Antibody Fv variants against a DUF5679 domain-containing protein

The surface this antibody Fv covers on its target, a DUF5679 domain-containing protein from Pseudomonadota, is a set of strands, a glycine-containing turn, and a loop and helical stretch near the N-terminus. Hydrophobic and charged side chains lie close together across it.

Target sequence: MVMESLPTFTKPASQRWESIPADIRQRLLSNVWCGQCRHETTITNFSGTIKGGDLLLVGKCAECRSDVARVIEGS

Starting Fv: VH: QVQLVQSGAEVKKPGSSVKVSCKASGGTSSIYFISWVRQAPGQGLEYLGWILLIYGLAKYNEKFKGRVTITADKSTSTAYMELSSLRSEDTAVYYCAREEVGYETDEEYNYWGQGTMVTVSS VL: DVVMTQSPLSLPVTLGQPASISCRSSQSLLLSDGYTYLYWFQQRPGQSPRRLIYKLSNRDSGVPDRFSGSGSGTDFTLKISRVEAEDVGVYYCMQDLRFPATFGQGTKLEIK

Predicted starting complex, target first:
């Protein structure tokens, strides 16, 4: 699908994500584990939500397009 | 609409394991959690953990000391909770619950299975 | 774990009268994102729990407007403006600020 992504973060998750410095955000997007590739990859087409105080990112592996996710702990 | 159907009641001996299923149907959300919660007879609610079903990412309550495992089969939209080394105090109704969030509306949705009675007795 | 403490544990009410249930958390449930991660559930006799309120004061779809949630940091209240017969059951508060989510002990609402 080539259509532009609609807003993909819940409001709390967007606020948490925007509070992270941009250079740290870039690192967090680029060191996501891909089980299919068996190495770290860049997450693309991602969505975000808060669960138990943690920010969860879910999306696609930039290399193989498999589903990937990561936890960003709140503290 | 969204429905969660759990596997049937089980009677187990101490030291054995139980695996409860929770099949989700309906719904259009791209991101949802399946949480597991139990309730001992006449008692309150206790949280076991969650799984982000499509992605298989799960988190477990450490109070169960590695006895709980939560997994999913995304091809059948089914979550599983396995509790090992069963004790009599594990006798409870085990519930699954689905959490959905609305990205555009900030609305949240919560749905519960019918519960599965697990009885641990000699 | 965050400890959730409810009062009262038993709440007899007269039909048509208001009811109020208190919940206190061992730490603030307000996160730096401005949201308060406090939830209310109802469990009618013989049924699964049903969520009533999410993130402090938001009613779930299909929940009657006689239910309202309020509170601050560590001190929370569920109110029922006029109790109906169908409201009999046990009410639980829950936090989801820090894993694992934890519940209060429950408040049993009965018609007297």
């Amino acid at each position: 699908m080539v259509m532009e992504s609609l807003p993909t973060f819940t409001k709390p998750a967007s606020q948490r994500w925007e509070s992270i410095p941009a250079d740290i955000r870039q690192r967090l997007l680029s060191n996501v584990w891909c089980g299919q590739c068996r190495h770290e990859t860049t997450i693309t087409n991602f969505s975000g939500t808060i669960k138990g105080g943690d920010l969860l990112l879910v999306g696609k592996c930039a290399e193989c397009r498999s589903d990937v996710a990561r936890v960003i702990e709140g503290s | 609409q969204v429905q969660l159907v759990q596997s049937g009641a089980e009677v187990k001996k101490p030291g054995s394991s139980v695996k409860v299923s929770c099949k989700a149907s309906g719904g259009t959300s791209s991101i949802y959690f399946i949480s597991w919660v139990r309730q001992a007879p006449g008692q309150g609610l206790e949280y076991l953990g969650w799984i982000l079903l499509i992605y298989g990412l799960a988190k477990y309550n450490e109070k169960f000391k590695g006895r709980v495992t939560i997994t999913a089969d995304k091809s059948t939209s089914t979550a599983y909770m396995e509790l090992s080394s069963l004790r009599s105090e594990d006798t409870a109704v085990y519930y699954c619950a689905r959490e959905e969030v609305g990205y555009e509306t900030d609305e949240e949705y919560n749905y519960w299975g019918q519960g599965t009675m697990v009885t641990v007795s000699s | 774990d965050v400890v959730m403490t409810q009062s009262p544990l038993s709440l007899p009410v007269t039909l048509g009268q208001p009811a109020s249930i208190s919940c206190r958390s061992s730490q603030s449930l307000l996160l730096s994102d401005g949201y308060t991660y406090l939830y209310w559930f109802q469990q009618r006799p013989g049924q699964s729990p049903r969520r009533l309120i999410y993130k402090l004061s938001n009613r779930d779809s299909g929940v009657p407007d006689r239910f309202s949630g309020s509170g601050s940091g560590t001190d929370f209240t569920l109110k029922i403006s006029r109790v109906e017969a169908e409201d009999v059951g046990v009410y639980y508060c829950m936090q989801d600020l820090r894993f694992p989510a934890t519940f209060g002990q429950g408040t049993k609402l009965e018609i007297k």

All structures here are computed, and the effect of each swap is inferred from those predictions, not measured. Numbering runs sequentially along each chain. Binder residues are marked heavy-chain or light-chain, and each design is compared with the parent, the best sequence up to that point.

Predicted binding to the target, given light-chain Y35M, stays level. The tyrosine in CDR-L1 rests against target Lys11 and Pro12, while methionine reaches only Pro12. The ring's contact with the lysine therefore seems dispensable. The starting Fv remains the parent.

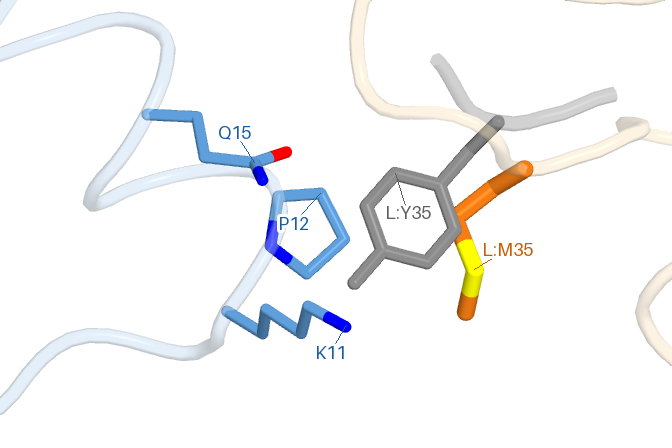
Light-chain Y35M, with the old side chain in gray, the new one in orange, and target Lys11, Pro12 and Gln15 in blue. The close-ups each come from a single predicted structure, whose polar contacts are dashed; the text follows the consensus of the predictions, so the two can differ.

The heavy-chain Y103F and D106E mutant looks like a wash in the predictions. In CDR-H3, phenylalanine covers target Thr8, Phe9, Thr10 and Ser47 just as tyrosine does, suggesting that the ring does most of the work. The longer glutamate loses the aspartate's salt bridge to target Lys11. Neither swap is kept.

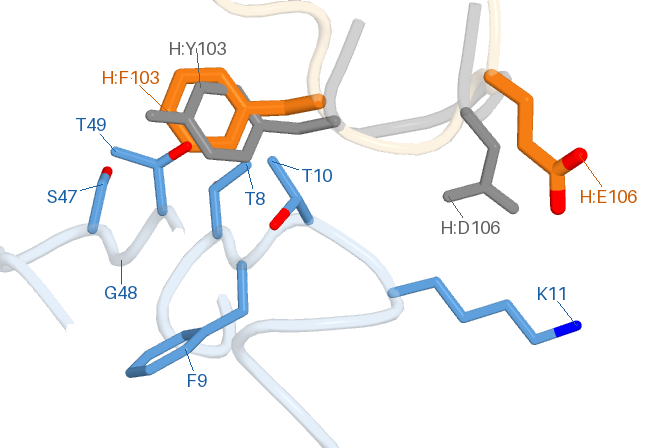
Heavy-chain Y103F and D106E with target Thr8 to Lys11 and Ser47 to Thr49.

Introduce heavy-chain F33V and D106Q and what you get is an improvement in predicted binding. The CDR-H1 phenylalanine lies against target Thr49, Lys51 and Leu56, whereas valine only grazes Lys51. Glutamine trades the salt bridge to target Lys11 for hydrogen bonds to the Phe9 and Lys11 backbone and contact with Thr10 and Lys11. Either relief of crowding or the new hydrogen bonds could be responsible. This design becomes the parent.

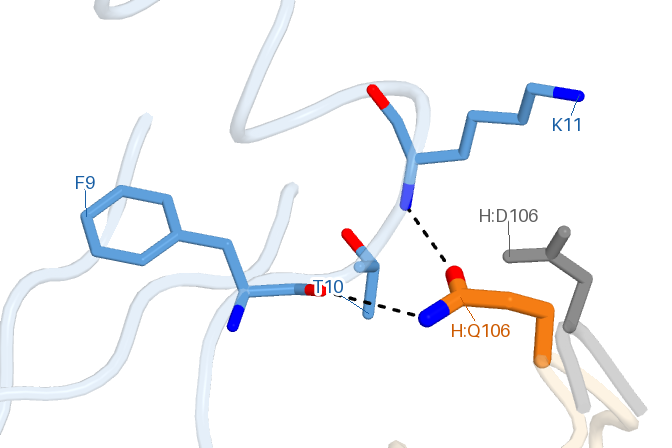
Heavy-chain D106Q with target Phe9, Thr10 and Lys11.

When introduced into this parent, heavy-chain I54P impairs modelled binding. Both residues at this CDR-H2 position hardly reach target Asp67, so the contacts do not explain the loss. Proline restricts the backbone and lacks an amide hydrogen, which may disturb the loop. The swap is dropped.

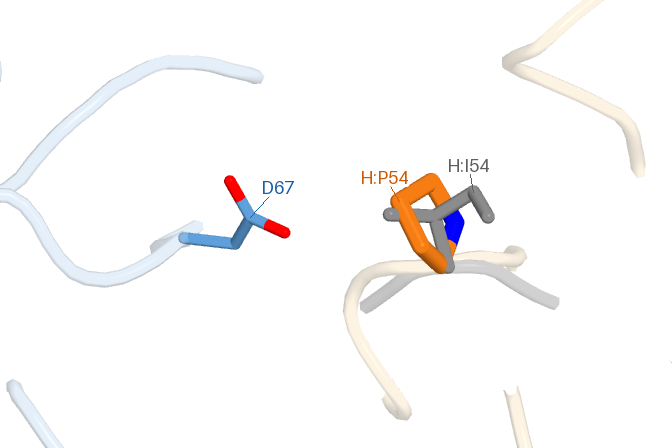
Heavy-chain I54P beside target Asp67.

The variant with heavy-chain W50L and light-chain D96Y is predicted to bind far less avidly than the parent. In the parent, the CDR-H2 tryptophan lies against target Lys51 and Leu56, and the CDR-L3 aspartate forms a salt bridge with that same lysine. The variant cannot be placed reliably on the target, so its contacts are unknown. Removing both a broad ring and a countercharge from around the lysine is a plausible cause. The parent stands.

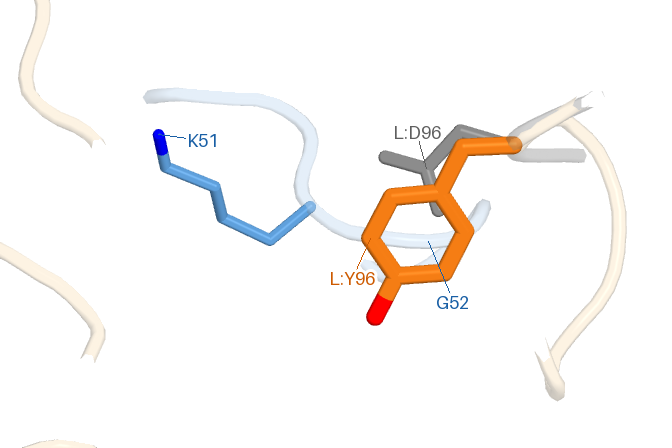
Light-chain D96Y with target Lys51 and Gly52.

Computed binding, given light-chain L97S, rises. Leucine and serine make the same main-chain hydrogen bond from CDR-L3 to target Gly53, and the gains appear nearby. Light-chain Asp33 picks up contact with target Pro12 and a salt bridge to Arg16, while light-chain Asp96 gains a hydrogen bond to the backbone of target Gly52. The small polar side chain may let the light-chain loops settle more favorably. The swap is carried forward.

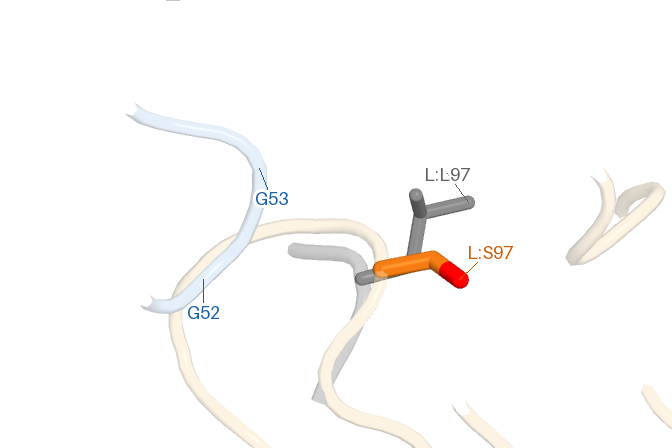
Light-chain L97S with target Gly52 and Gly53.

The light-chain D33E and D96T mutant looks like a step backward in predicted binding. Glutamate in CDR-L1 keeps the contacts with target Pro12 and Arg16 and adds packing and a hydrogen bond at Gln15. Threonine, however, gives up the salt bridge to target Lys51 and the hydrogen bond to Gly52, and only brushes the turn. That loss probably outweighs the added contacts, and the pair is set aside.

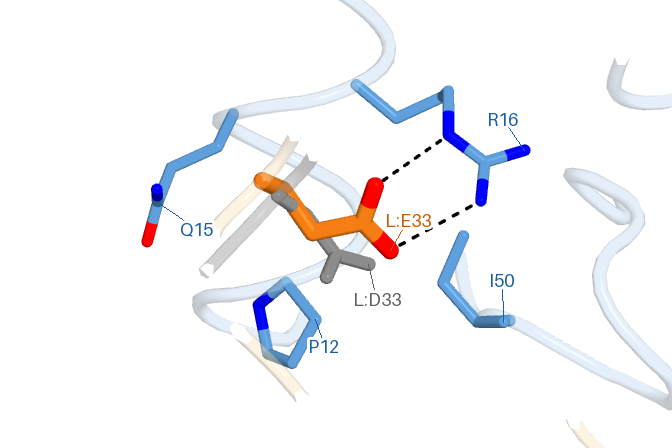
Light-chain D33E with target Pro12, Gln15, Arg16 and Ile50.

Introduce heavy-chain Q106E with light-chain D96E and the result is a decline in modelled binding. The heavy-chain glutamate loses the glutamine's hold on target Thr10 and Lys11. The light-chain glutamate still pairs with target Lys51 but no longer hydrogen-bonds to Gly52. The links from light-chain Asp33 to target Arg16 and from light-chain Ser97 to target Gly53 also go. A longer acid may fit the turn poorly, though either swap could carry the cost. Neither is retained.

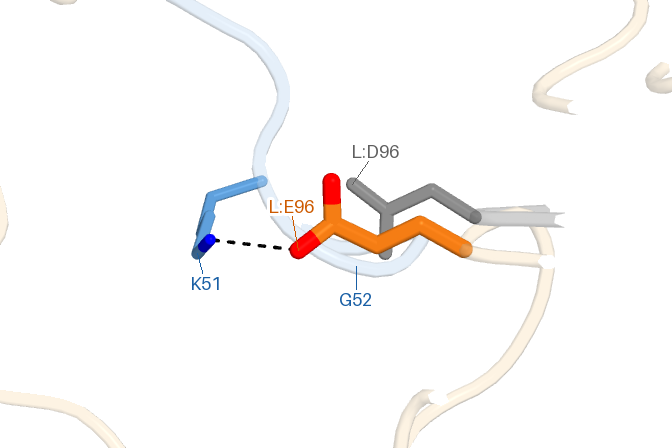
Light-chain D96E with target Lys51 and Gly52.

When introduced together, heavy-chain Y103H and light-chain D96Y severely impair predicted binding. Histidine only skims target Thr8, where tyrosine covers Thr8 through Thr10. The new light-chain tyrosine leans on target Lys51 and Gly52 but offers no countercharge, and heavy-chain Tyr47 also loses its hydrogen bond to that lysine. Weakening separate patches at once may explain the size of the fall. The parent is unchanged.

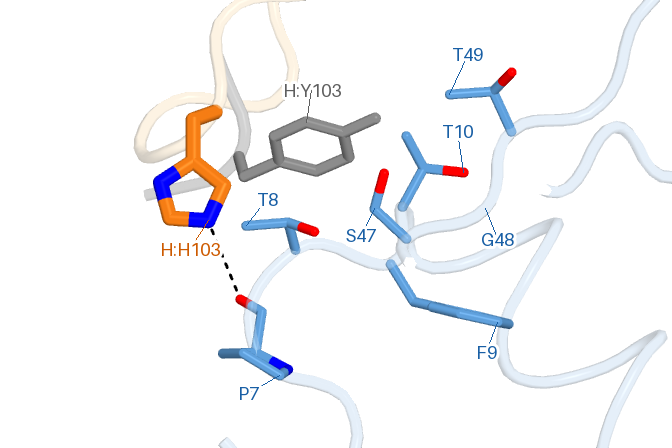
Heavy-chain Y103H with target Pro7 to Thr10 and Ser47 to Thr49.

Expected binding, given heavy-chain L52V and E99G, drops. Valine in CDR-H2 keeps the leucine's contact with target Leu56 and adds Val58. Glycine removes the CDR-H3 salt bridge to target Lys51, although heavy-chain Ser35 gains a hydrogen bond to the lysine. The lost charge, a more flexible loop or rearranged packing on the strands could each contribute. Both swaps are left behind.

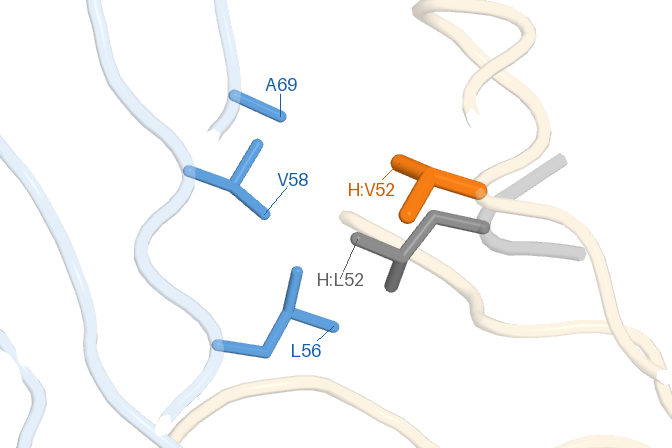
Heavy-chain L52V with target Leu56, Val58 and Ala69.

The heavy-chain E99D mutant looks like a wash for computed binding. The shorter aspartate scarcely reaches target Lys51, and the salt bridge disappears. That bridge thus appears unnecessary, at least while an acid stays nearby, so its loss alone may not explain the previous design. The parent keeps its glutamate.

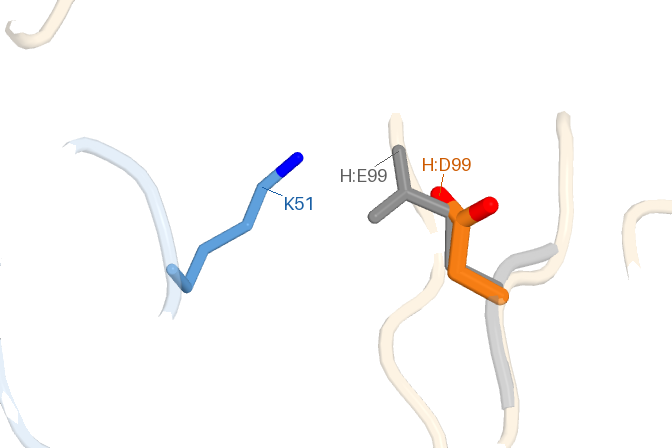
Heavy-chain E99D beside target Lys51.

Combine heavy-chain V33M with light-chain Y37M and what you get is a decline in predicted binding. The heavy-chain methionine presses against target Lys51, which valine hardly touches, while the CDR-L1 methionine loses most of the tyrosine's contact with target Ile50. In the framework, heavy-chain Tyr47 and Lys74 lose their respective bonds to target Lys51 and Asp67. Renewed bulk beside Lys51 or the missing ring may be responsible. The pair is not kept.

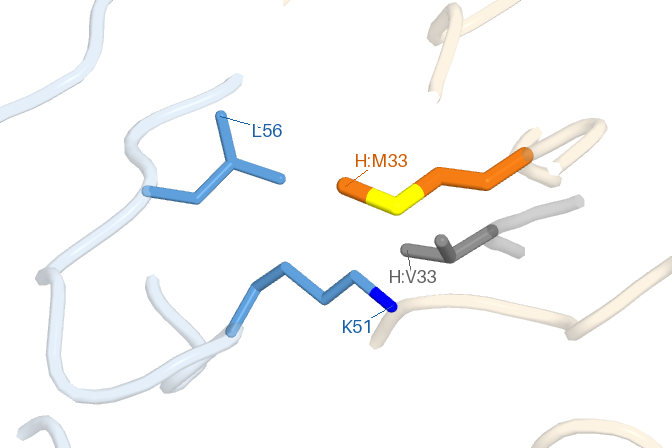
Heavy-chain V33M with target Lys51 and Leu56.

When introduced into the parent, heavy-chain Y55T and Q106D improve modelled binding. Threonine in CDR-H2 stays on target Asp67, Val68 and Ala69 but releases Val58, which heavy-chain Leu52 takes up. Aspartate keeps the glutamine's contacts with target Thr10 and Lys11. Heavy-chain Trp50 now reaches target Val71 and heavy-chain Tyr103 hydrogen-bonds to target Ser47, though light-chain Ser97 loses its bond to target Gly53. The smaller threonine may help its neighbors seat, but neither swap is tested alone. Both pass into the new parent.

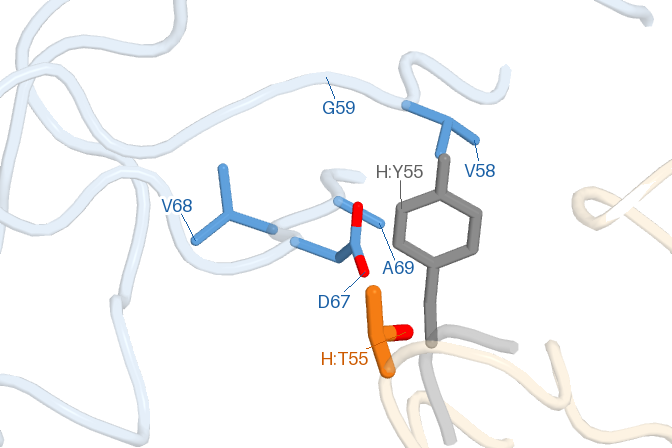
Heavy-chain Y55T with target Val58, Gly59 and Asp67 to Ala69.

The variant with heavy-chain L57R and light-chain D96Q is expected to bind far less avidly than the parent. The CDR-H2 leucine spans target Ala69, Arg70 and Val71, whereas arginine retains only Val71 and brings positive charge near Arg70. Glutamine replaces the salt bridge to target Lys51 with a hydrogen bond and loses the bond to Gly52. Poorer packing and charge matching probably combine here, and the parent stays.

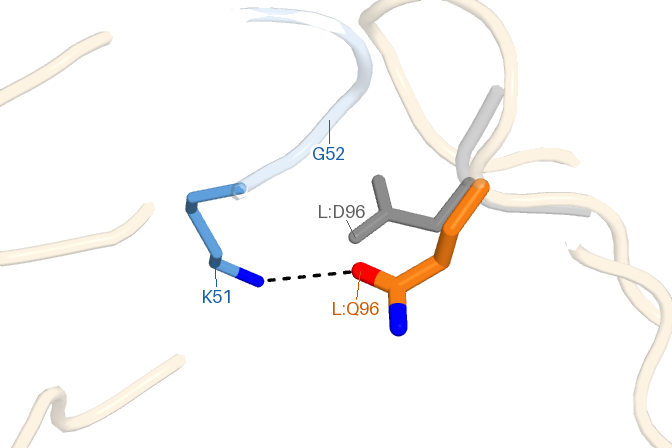
Light-chain D96Q with target Lys51 and Gly52.

Predicted binding, given light-chain S32W and F99S, drops. The CDR-L1 position remains peripheral, grazing target Gln15 instead of Arg16. Serine in CDR-L3 keeps the main-chain hydrogen bond to target Gly52 and also bonds to it through its side chain. However, heavy-chain Lys59 loses its salt bridge to target Asp54, and heavy-chain Leu57 and Val101 slip off target Val71 and Thr10. The cost may therefore be indirect, through a shift in how the Fv sits. Neither swap is adopted.

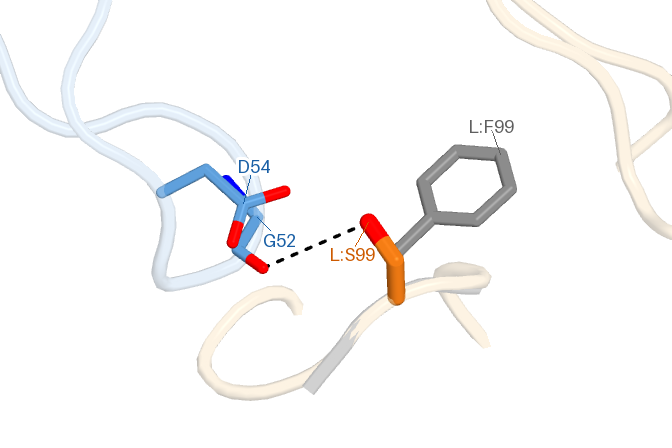
Light-chain F99S with target Gly52 and Asp54.

The best design of the series carries heavy-chain F33V and Y55T and light-chain L97S, with heavy-chain position 106 back at its starting aspartate. Its predicted binding is far better than that of the starting Fv, and its interface is modelled with confidence.

Final Fv: VH: QVQLVQSGAEVKKPGSSVKVSCKASGGTSSIYVISWVRQAPGQGLEYLGWILLITGLAKYNEKFKGRVTITADKSTSTAYMELSSLRSEDTAVYYCAREEVGYETDEEYNYWGQGTMVTVSS VL: DVVMTQSPLSLPVTLGQPASISCRSSQSLLLSDGYTYLYWFQQRPGQSPRRLIYKLSNRDSGVPDRFSGSGSGTDFTLKISRVEAEDVGVYYCMQDSRFPATFGQGTKLEIK

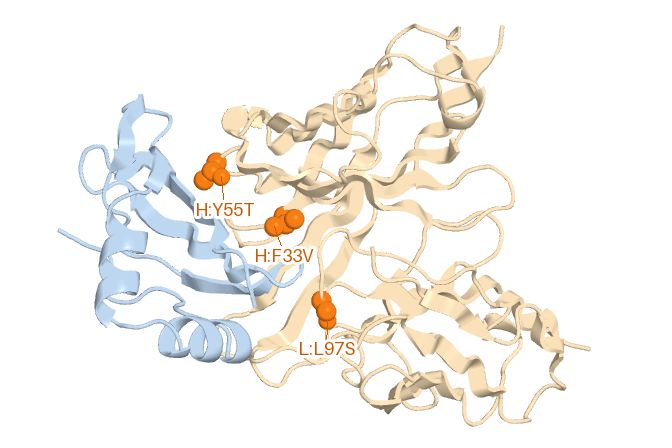
The whole final complex, with the target in pale blue, the binder in pale orange, and side chains that differ from the start as orange spheres.

The predictions favor a binder built around target Lys51 and the Gly52–Gly53 turn. Light-chain Asp96 supplies a short acid that meets both the charge and the backbone, heavy-chain Trp50 supplies a broad ring, and heavy-chain position 99 accepts either acid. On the strands, the favored arrangement has heavy-chain Leu52 and Leu57 against target Val58, Ala69 and Val71, with heavy-chain Lys59 and Lys74 paired to target Asp54 and Asp67. The target's N-terminal loop suits tyrosine or phenylalanine at heavy-chain 103, and light-chain Tyr37 covers target Ile50.

Small side chains are favored beside these contacts: serine at light-chain 97 and, on the evidence of paired swaps only, valine at heavy-chain 33 and threonine at heavy-chain 55. The predictions argue against proline at heavy-chain 54 and, less directly, glycine at heavy-chain 99 or arginine at heavy-chain 57. They also disfavor replacing light-chain Asp96, since every design that does so ranks lower, though each carries a second swap.